Researcher: The target is bacterial thioredoxin, and the binder is a 71-residue minibinder.

Target: MHNVKNKAIILTNENFNHRVLENVLPVMVLFSASWSGSSDIMTPIIEQLALEFSSKLAFAKIDADKYGEISVKLGIDSVPTLLFFKNGRVVDRLTGVISKGKLGEKLKSLLEH

Starting binder: MKITKEQAIKIYEELFEKFKKEAKNVKEFLEYLAGKEREIMIERLAENPEFYAKLYLNSFEQEIKFIKENQ

The predicted pose of the binder on its target:
Amino acid sequence: MHNVKNKAIILTNENFNHRVLENVLPVMVLFSASWSGSSDIMTPIIEQLALEFSSKLAFAKIDADKYGEISVKLGIDSVPTLLFFKNGRVVDRLTGVISKGKLGEKLKSLLEH
Amino acid sequence: MKITKEQAIKIYEELFEKFKKEAKNVKEFLEYLAGKEREIMIERLAENPEFYAKLYLNSFEQEIKFIKENQ
């Protein structure tokens, strides 16, 4: 990826509440894993969208395998999974690989409400 | 709930055997799981088998589908 200034927030057990649940902006979180090539391709997609939506959304990623307690609490059944948070609550979830175009249209729709 | 390492190994091997008959183009993914990630995944299965077995099963199915579709 060529623009390192717009990287997704890297989530851990220690910063999840502050960076996601307490964020004043909506947050899209990618649940990924080191062994998942399909998760790997989602990272540049969400970082490109982070640039396009920079003042309207925060983008983050978390290793669902490593941080299993968070994954259990949020009902994560597979990677990649995207969760959309607004006001500290999950308002949407998408599983599997999704194209930048389709994800962008989804985000525009979620932000209009 | 935790299980023993031996029980976690059995679960992991059953998951691996489920996908062993996949096409040649999937073998690289399966060999990665059997080598590099094996010990970590077994440890996680031992810590929370219900969650990790589901996570791994569903995610491996998605990954294999992804690999096949992008051949």
């Amino acid at each position: 990826m060529h623009n390192v200034k717009n990287k997704a927030i890297i989530l851990t057990n220690e910063n999840f509440n502050h960076r996601v649940l307490e964020n004043v902006l909506p947050v899209m979180v990618l649940f990924s894993a080191s062994w998942s090539g399909s998760s790997d391709i989602m990272t540049p997609i969400i970082e490109q969208l982070a640039l396009e939506f920079s003042s309207k959304l925060a983008f983050a990623k978390i290793d669902a395998d490593k941080y299993g307690e968070i994954s259990v609490k949020l009902g994560i059944d597979s990677v990649p999974t995207l969760l959309f948070f607004k006001n500290g609550r999950v308002v949407d979830r998408l599983t599997g690989v999704i194209s930048k175009g389709k994800l962008g249209e989804k985000l525009k729709s979620l932000l209009e409400h | 709930m935790k299980i023993t390492k031996e029980q976690a190994i059995k679960i992991y091997e059953e998951l691996f055997e489920k996908f062993k008959k996949e096409a040649k183009n999937v073998k690289e993914f399966l060999e990665y799981l059997a080598g590099k990630e094996r010990e970590i995944m077994i440890e996680r299965l031992a810590e929370n088998p219900e969650f990790y077995a589901k996570l791994y099963l569903n995610s491996f199915e998605q990954e294999i589908k992804f690999i096949k579709e992008n051949q």

Where do they meet?

Modeller: The binder's second and third helices cover the target's loops around Trp35, Asp65 and Asp77 to Val79, plus neighbouring helices. Every structure and binding outcome here is computed rather than measured. Each variant is compared with the reference, the best design so far.

Researcher: Are proline 49 to glycine and glutamine 62 to leucine likely to make the binder stickier?

Modeller: Yes, likely stickier, so this becomes the reference. Both sit in helix three, where position 49 makes no lasting target contact. Gln62 hydrogen-bonds to target Ser78, whereas Leu62 packs against target Gly96. That nonpolar contact may help, but the swaps' effects aren't separated.

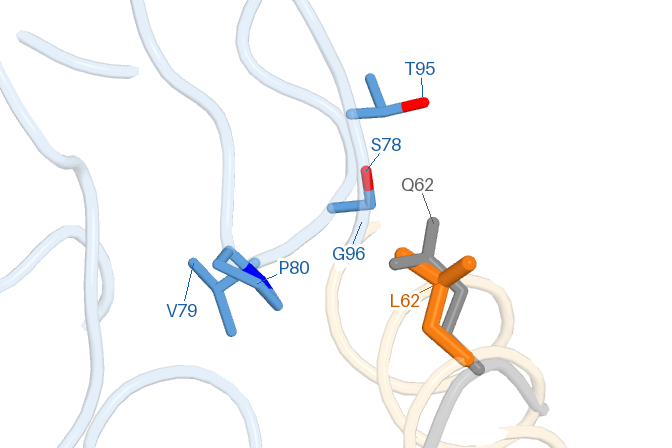
Glutamine 62 to leucine near target Ser78 and Gly96, with the old side chain gray, the new one orange and target residues blue. These views use one predicted model apiece and draw its polar contacts as dashes; the text goes by what most predictions agree on, which may be fewer bonds.

Researcher: Do leucine 55 to phenylalanine and serine 59 to glycine improve or worsen binding?

Modeller: They worsen predicted binding greatly, leaving no reliable bound arrangement. In the reference's third helix, Leu55 rests against target Asp77 and Ser78, while Ser59 touches target Trp35 and hydrogen-bonds to Val79's backbone. A ring might crowd the site, and glycine lacks serine's hydroxyl.

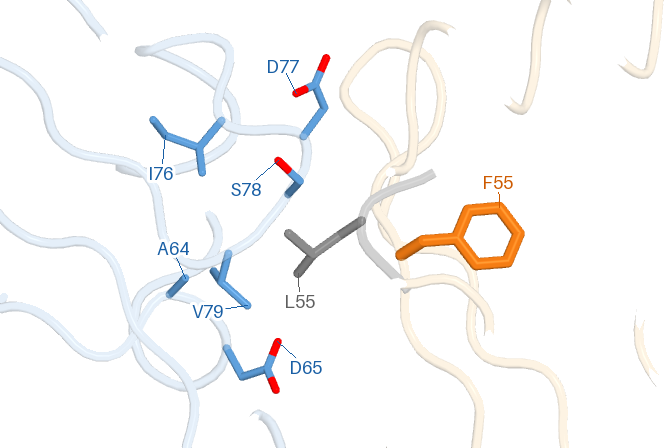
Leucine 55 to phenylalanine near target Asp77 and Ser78.

Researcher: True or false: lysine 21 to proline with phenylalanine 29 to tyrosine strengthens binding.

Modeller: True, predicted binding improves, and both carry forward. Loop position 21 has no stable target contact. In helix two, Phe29 only grazes target Trp35, but Tyr29 hydrogen-bonds to its backbone, while binder Glu37 loses its bond to target Ser34. The added hydroxyl plausibly helps, though proline may also contribute.

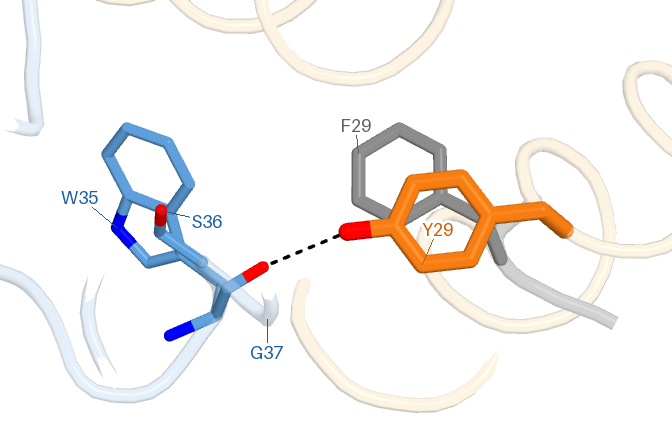
Phenylalanine 29 to tyrosine beside target Trp35.

Researcher: What's your estimate for leucine 33 to phenylalanine with asparagine 58 to aspartate?

Modeller: Binding weakens, by this estimate. Position 33, in helix two, loses its faint contact with target Trp35. Asn58, in helix three, hydrogen-bonds to target Asp77's backbone and packs against Ser78; Asp58 only brushes them. Aspartate lacks the amide hydrogen donor and may be repelled by Asp77.

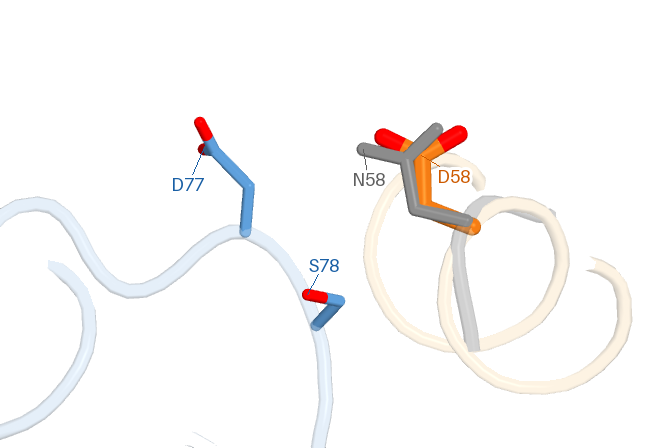
Asparagine 58 to aspartate beside target Asp77 and Ser78.

Researcher: Is tyrosine 56 to tryptophan likely to make it stickier?

Modeller: No, likely much less sticky. Both rings pack against target Trp35 and Asp65 from helix three, but only tyrosine hydrogen-bonds to Asp65. Binder Glu37 and Met41 also lose contact with Trp35, suggesting that the bulkier ring disturbs its neighbours.

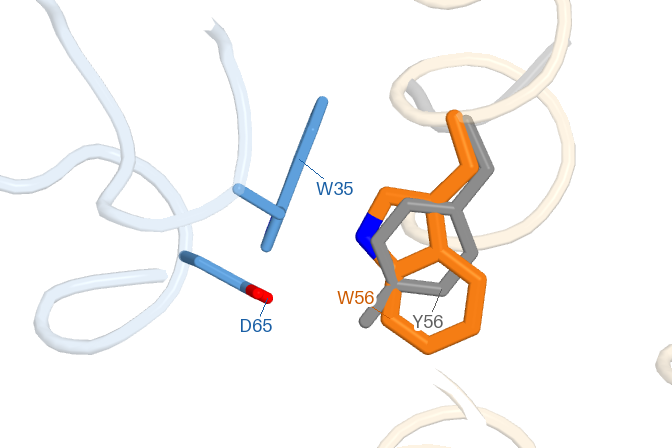
Tyrosine 56 to tryptophan beside target Trp35 and Asp65.

Researcher: Do tyrosine 52 to histidine and phenylalanine 60 to tyrosine improve or worsen binding?

Modeller: They worsen it sharply in the prediction. Both lie in helix three. His52 still hydrogen-bonds to target Asp65, but no longer to its backbone as Tyr52 does, and Tyr60 loses Phe60's packing against target Trp35. Either change could be responsible.

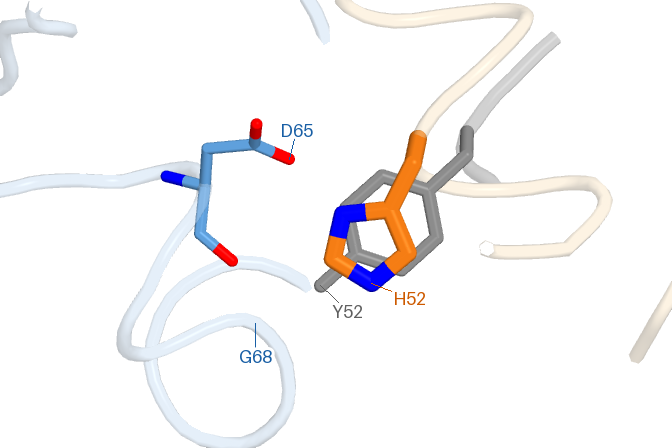
Tyrosine 52 to histidine near target Asp65 and Gly68.

Researcher: True or false: tyrosine 29 to leucine with phenylalanine 60 to tyrosine strengthens binding.

Modeller: False; predicted binding gets far weaker, with no dependable placement of the binder. Leucine cannot make Tyr29's hydrogen bond to target Trp35. Both variants containing Tyr60 fare badly, so its hydroxyl may fit poorly there, though it always comes with another swap.

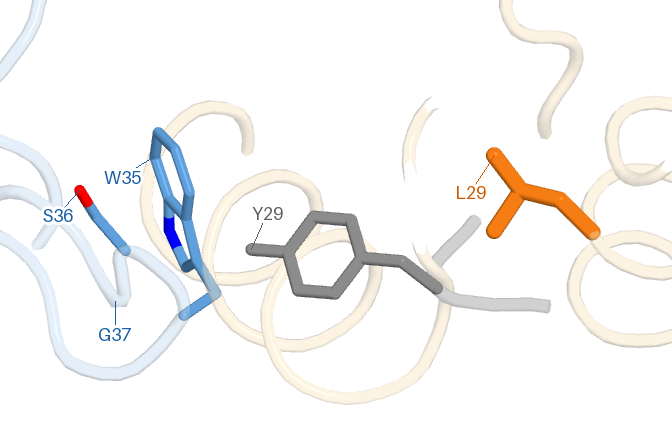
Tyrosine 29 to leucine near target Trp35, overlaid on the reference pose.

Researcher: How would you estimate tyrosine 52 to phenylalanine with serine 59 to leucine?

Modeller: Binding weakens greatly, by this estimate. Phe52 still packs against target Asp65 but loses the backbone hydrogen bond. Leu59 contacts target Ala33, Trp35 and Val79, yet loses serine's bond to Val79. Binder Tyr29's bond to Trp35 disappears too. Extra nonpolar contact apparently cannot replace these polar anchors.

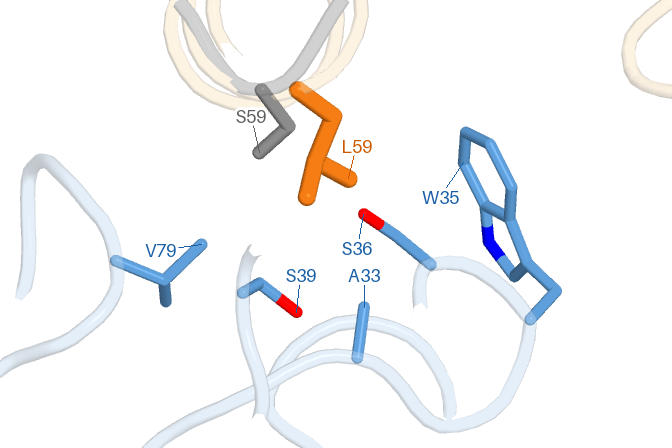
Serine 59 to leucine near target Ala33, Trp35 and Val79, with the old binder overlaid on the new pose.

Researcher: Are glutamate 37 to aspartate and phenylalanine 66 to threonine likely to make it stickier?

Modeller: No, likely less sticky. In helix two, the shorter Asp37 scarcely reaches target Trp35, which Glu37 lies against. In helix three, Phe66 covers target Ser38, Ile41 and Val97, whereas Thr66 only hydrogen-bonds to Ser38. That bond probably doesn't repay the lost packing.

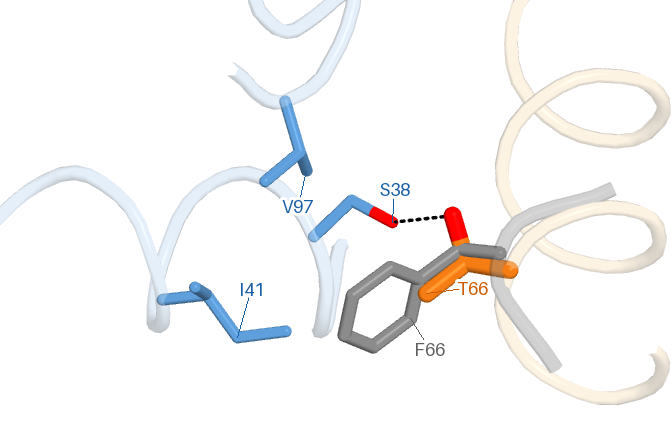
Phenylalanine 66 to threonine near target Ser38, Ile41 and Val97.

Researcher: Does leucine 62 to alanine improve or worsen binding?

Modeller: The prediction says it worsens it. In this reference, Leu62 lightly touches target Ser78, Val79 and Gly96, while alanine keeps no steady contact. Even light nonpolar coverage seems useful here.

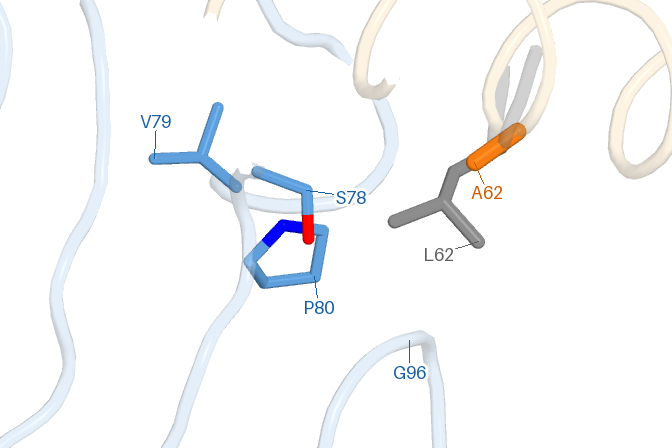
Leucine 62 to alanine near target Ser78, Val79 and Gly96.

Researcher: True or false: tyrosine 52 to arginine with asparagine 58 to tyrosine strengthens binding.

Modeller: False; binding is predicted to weaken. Arg52 keeps the backbone bond to target Asp65 and adds a salt bridge, but binder Arg44 loses its own bond to that backbone. Tyr58 lies against target Asp77 and Ser78 without asparagine's hydrogen bond. The new charge pairing appears insufficient to offset these losses.

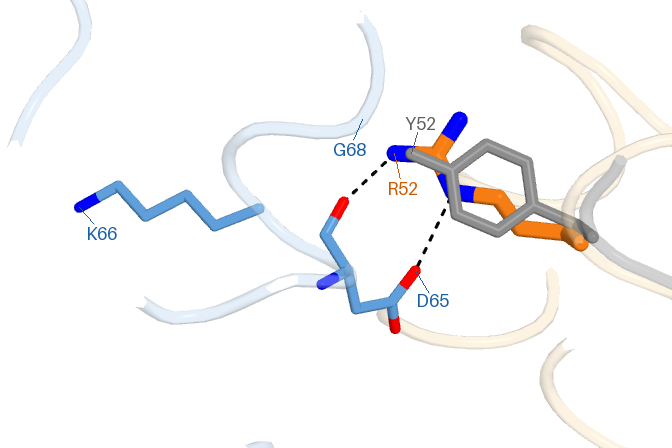
Tyrosine 52 to arginine near target Asp65 and Lys66.

Researcher: And your estimate for serine 59 to glycine alone?

Modeller: It weakens binding severely, by this estimate, and no convincing complex emerges. Glycine removes the side chain that meets target Trp35 and Val79, and may loosen the helix. This swap could account for the earlier paired result, leaving Phe55's effect unknown.

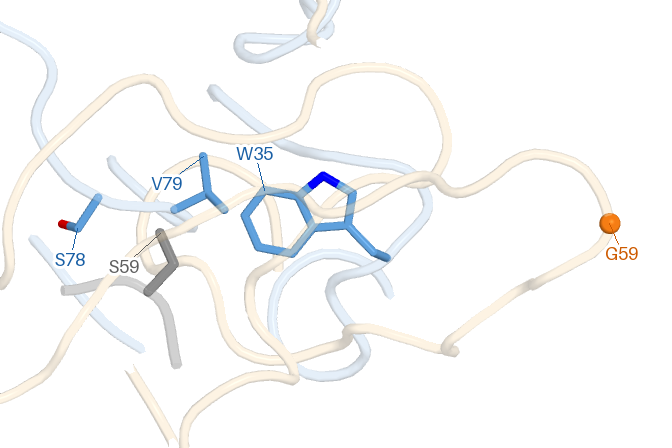
Serine 59 to glycine near target Trp35 and Val79, overlaid on the reference pose.

Researcher: Is asparagine 58 to tyrosine alone likely to make it stickier?

Modeller: No, likely less sticky. The ring rests on target Asp77 but gives up both the backbone hydrogen bond and the Ser78 contact. Aspartate loses that bond too, suggesting that this position needs asparagine's compact donor.

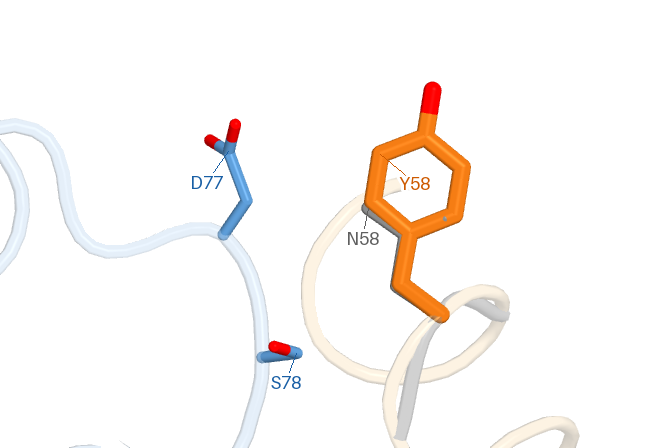
Asparagine 58 to tyrosine beside target Asp77 and Ser78.

Researcher: Does leucine 55 to glutamate improve or worsen binding?

Modeller: It worsens predicted binding drastically, and the binder finds no trustworthy position. Leu55 sits against target Ser78, near Asp65 and Asp77. Glutamate would put a partly buried negative charge near those acids, which is probably costly.

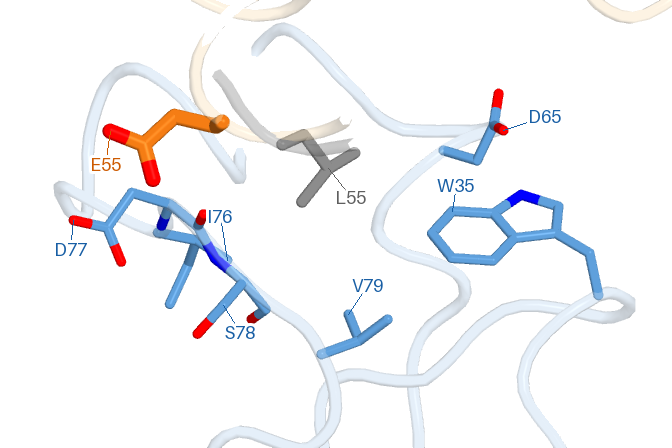
Leucine 55 to glutamate near target Asp65, Asp77 and Ser78, overlaid on the reference pose.

Researcher: True or false: isoleucine 40 to leucine strengthens binding.

Modeller: True, predicted binding improves, making this the reference. Neither side chain steadily touches the target from this spot in helix two, so contacts don't explain the gain. Leucine generally suits helices better, which might matter.

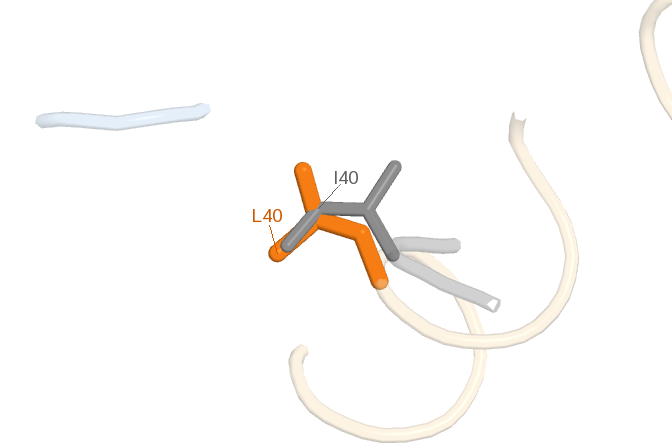
Isoleucine 40 to leucine, with no target residue close enough to draw.

Researcher: What's your estimate for glutamate 22 to asparagine with glutamate 37 to phenylalanine?

Modeller: Binding weakens greatly, by this estimate. Loop position 22 makes no lasting target contact either way. Phe37 loses Glu37's contact with target Trp35, as do binder Met41 and Phe60. The ring may disrupt the pocket around Trp35, although Asn22 could share responsibility.

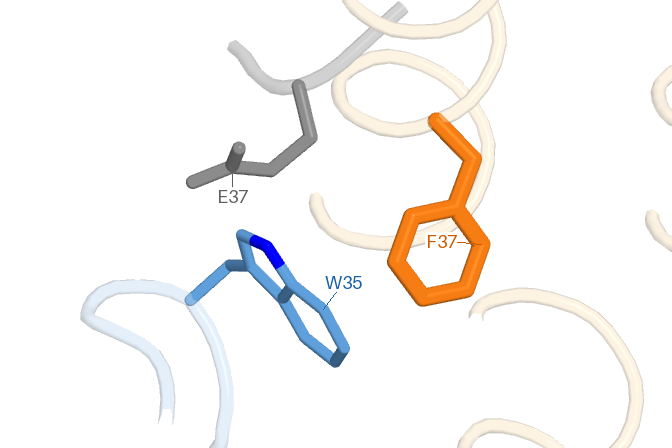
Glutamate 37 to phenylalanine near target Trp35, with the old binder overlaid on the new pose.

Researcher: Which design is best overall?

Modeller: The one carrying Pro21, Tyr29, Leu40, Gly49 and Leu62. It has a confidently modelled interface and is predicted to bind far better than the start.

Final binder: MKITKEQAIKIYEELFEKFKPEAKNVKEYLEYLAGKERELMIERLAENGEFYAKLYLNSFELEIKFIKENQ

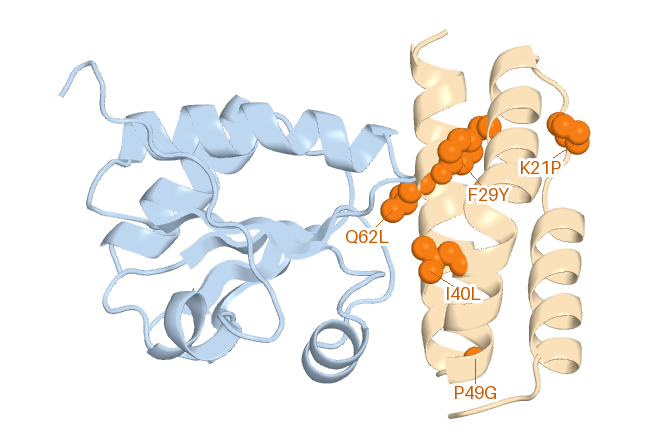
The final complex, with the target pale blue, the binder pale orange and side chains that differ from the start as orange spheres.

Researcher: What does this target want from a binder?

Modeller: The predictions favor a snug pocket around target Trp35, lined by binder Tyr32, Glu37, Met41, Leu55, Tyr56, Ser59 and Phe60. They favor well-placed hydrogen bonds to the target's backbone: Tyr29 to Trp35, Tyr52 to Asp65, Asn58 to Asp77, Ser59 to Val79, and Glu63 to Gly37 and Ser38. Target Asp65 also takes a salt bridge from binder Arg44 and a hydrogen bond from Tyr56. Nonpolar side chains suit binder positions 62 and 66, covering target Gly96, Ile41 and Val97.

The predictions argue against negative charge near the target's aspartates, extra bulk around its Trp35, shrinking binder positions 59 or 62, and trading those hydrogen bonds for larger side chains.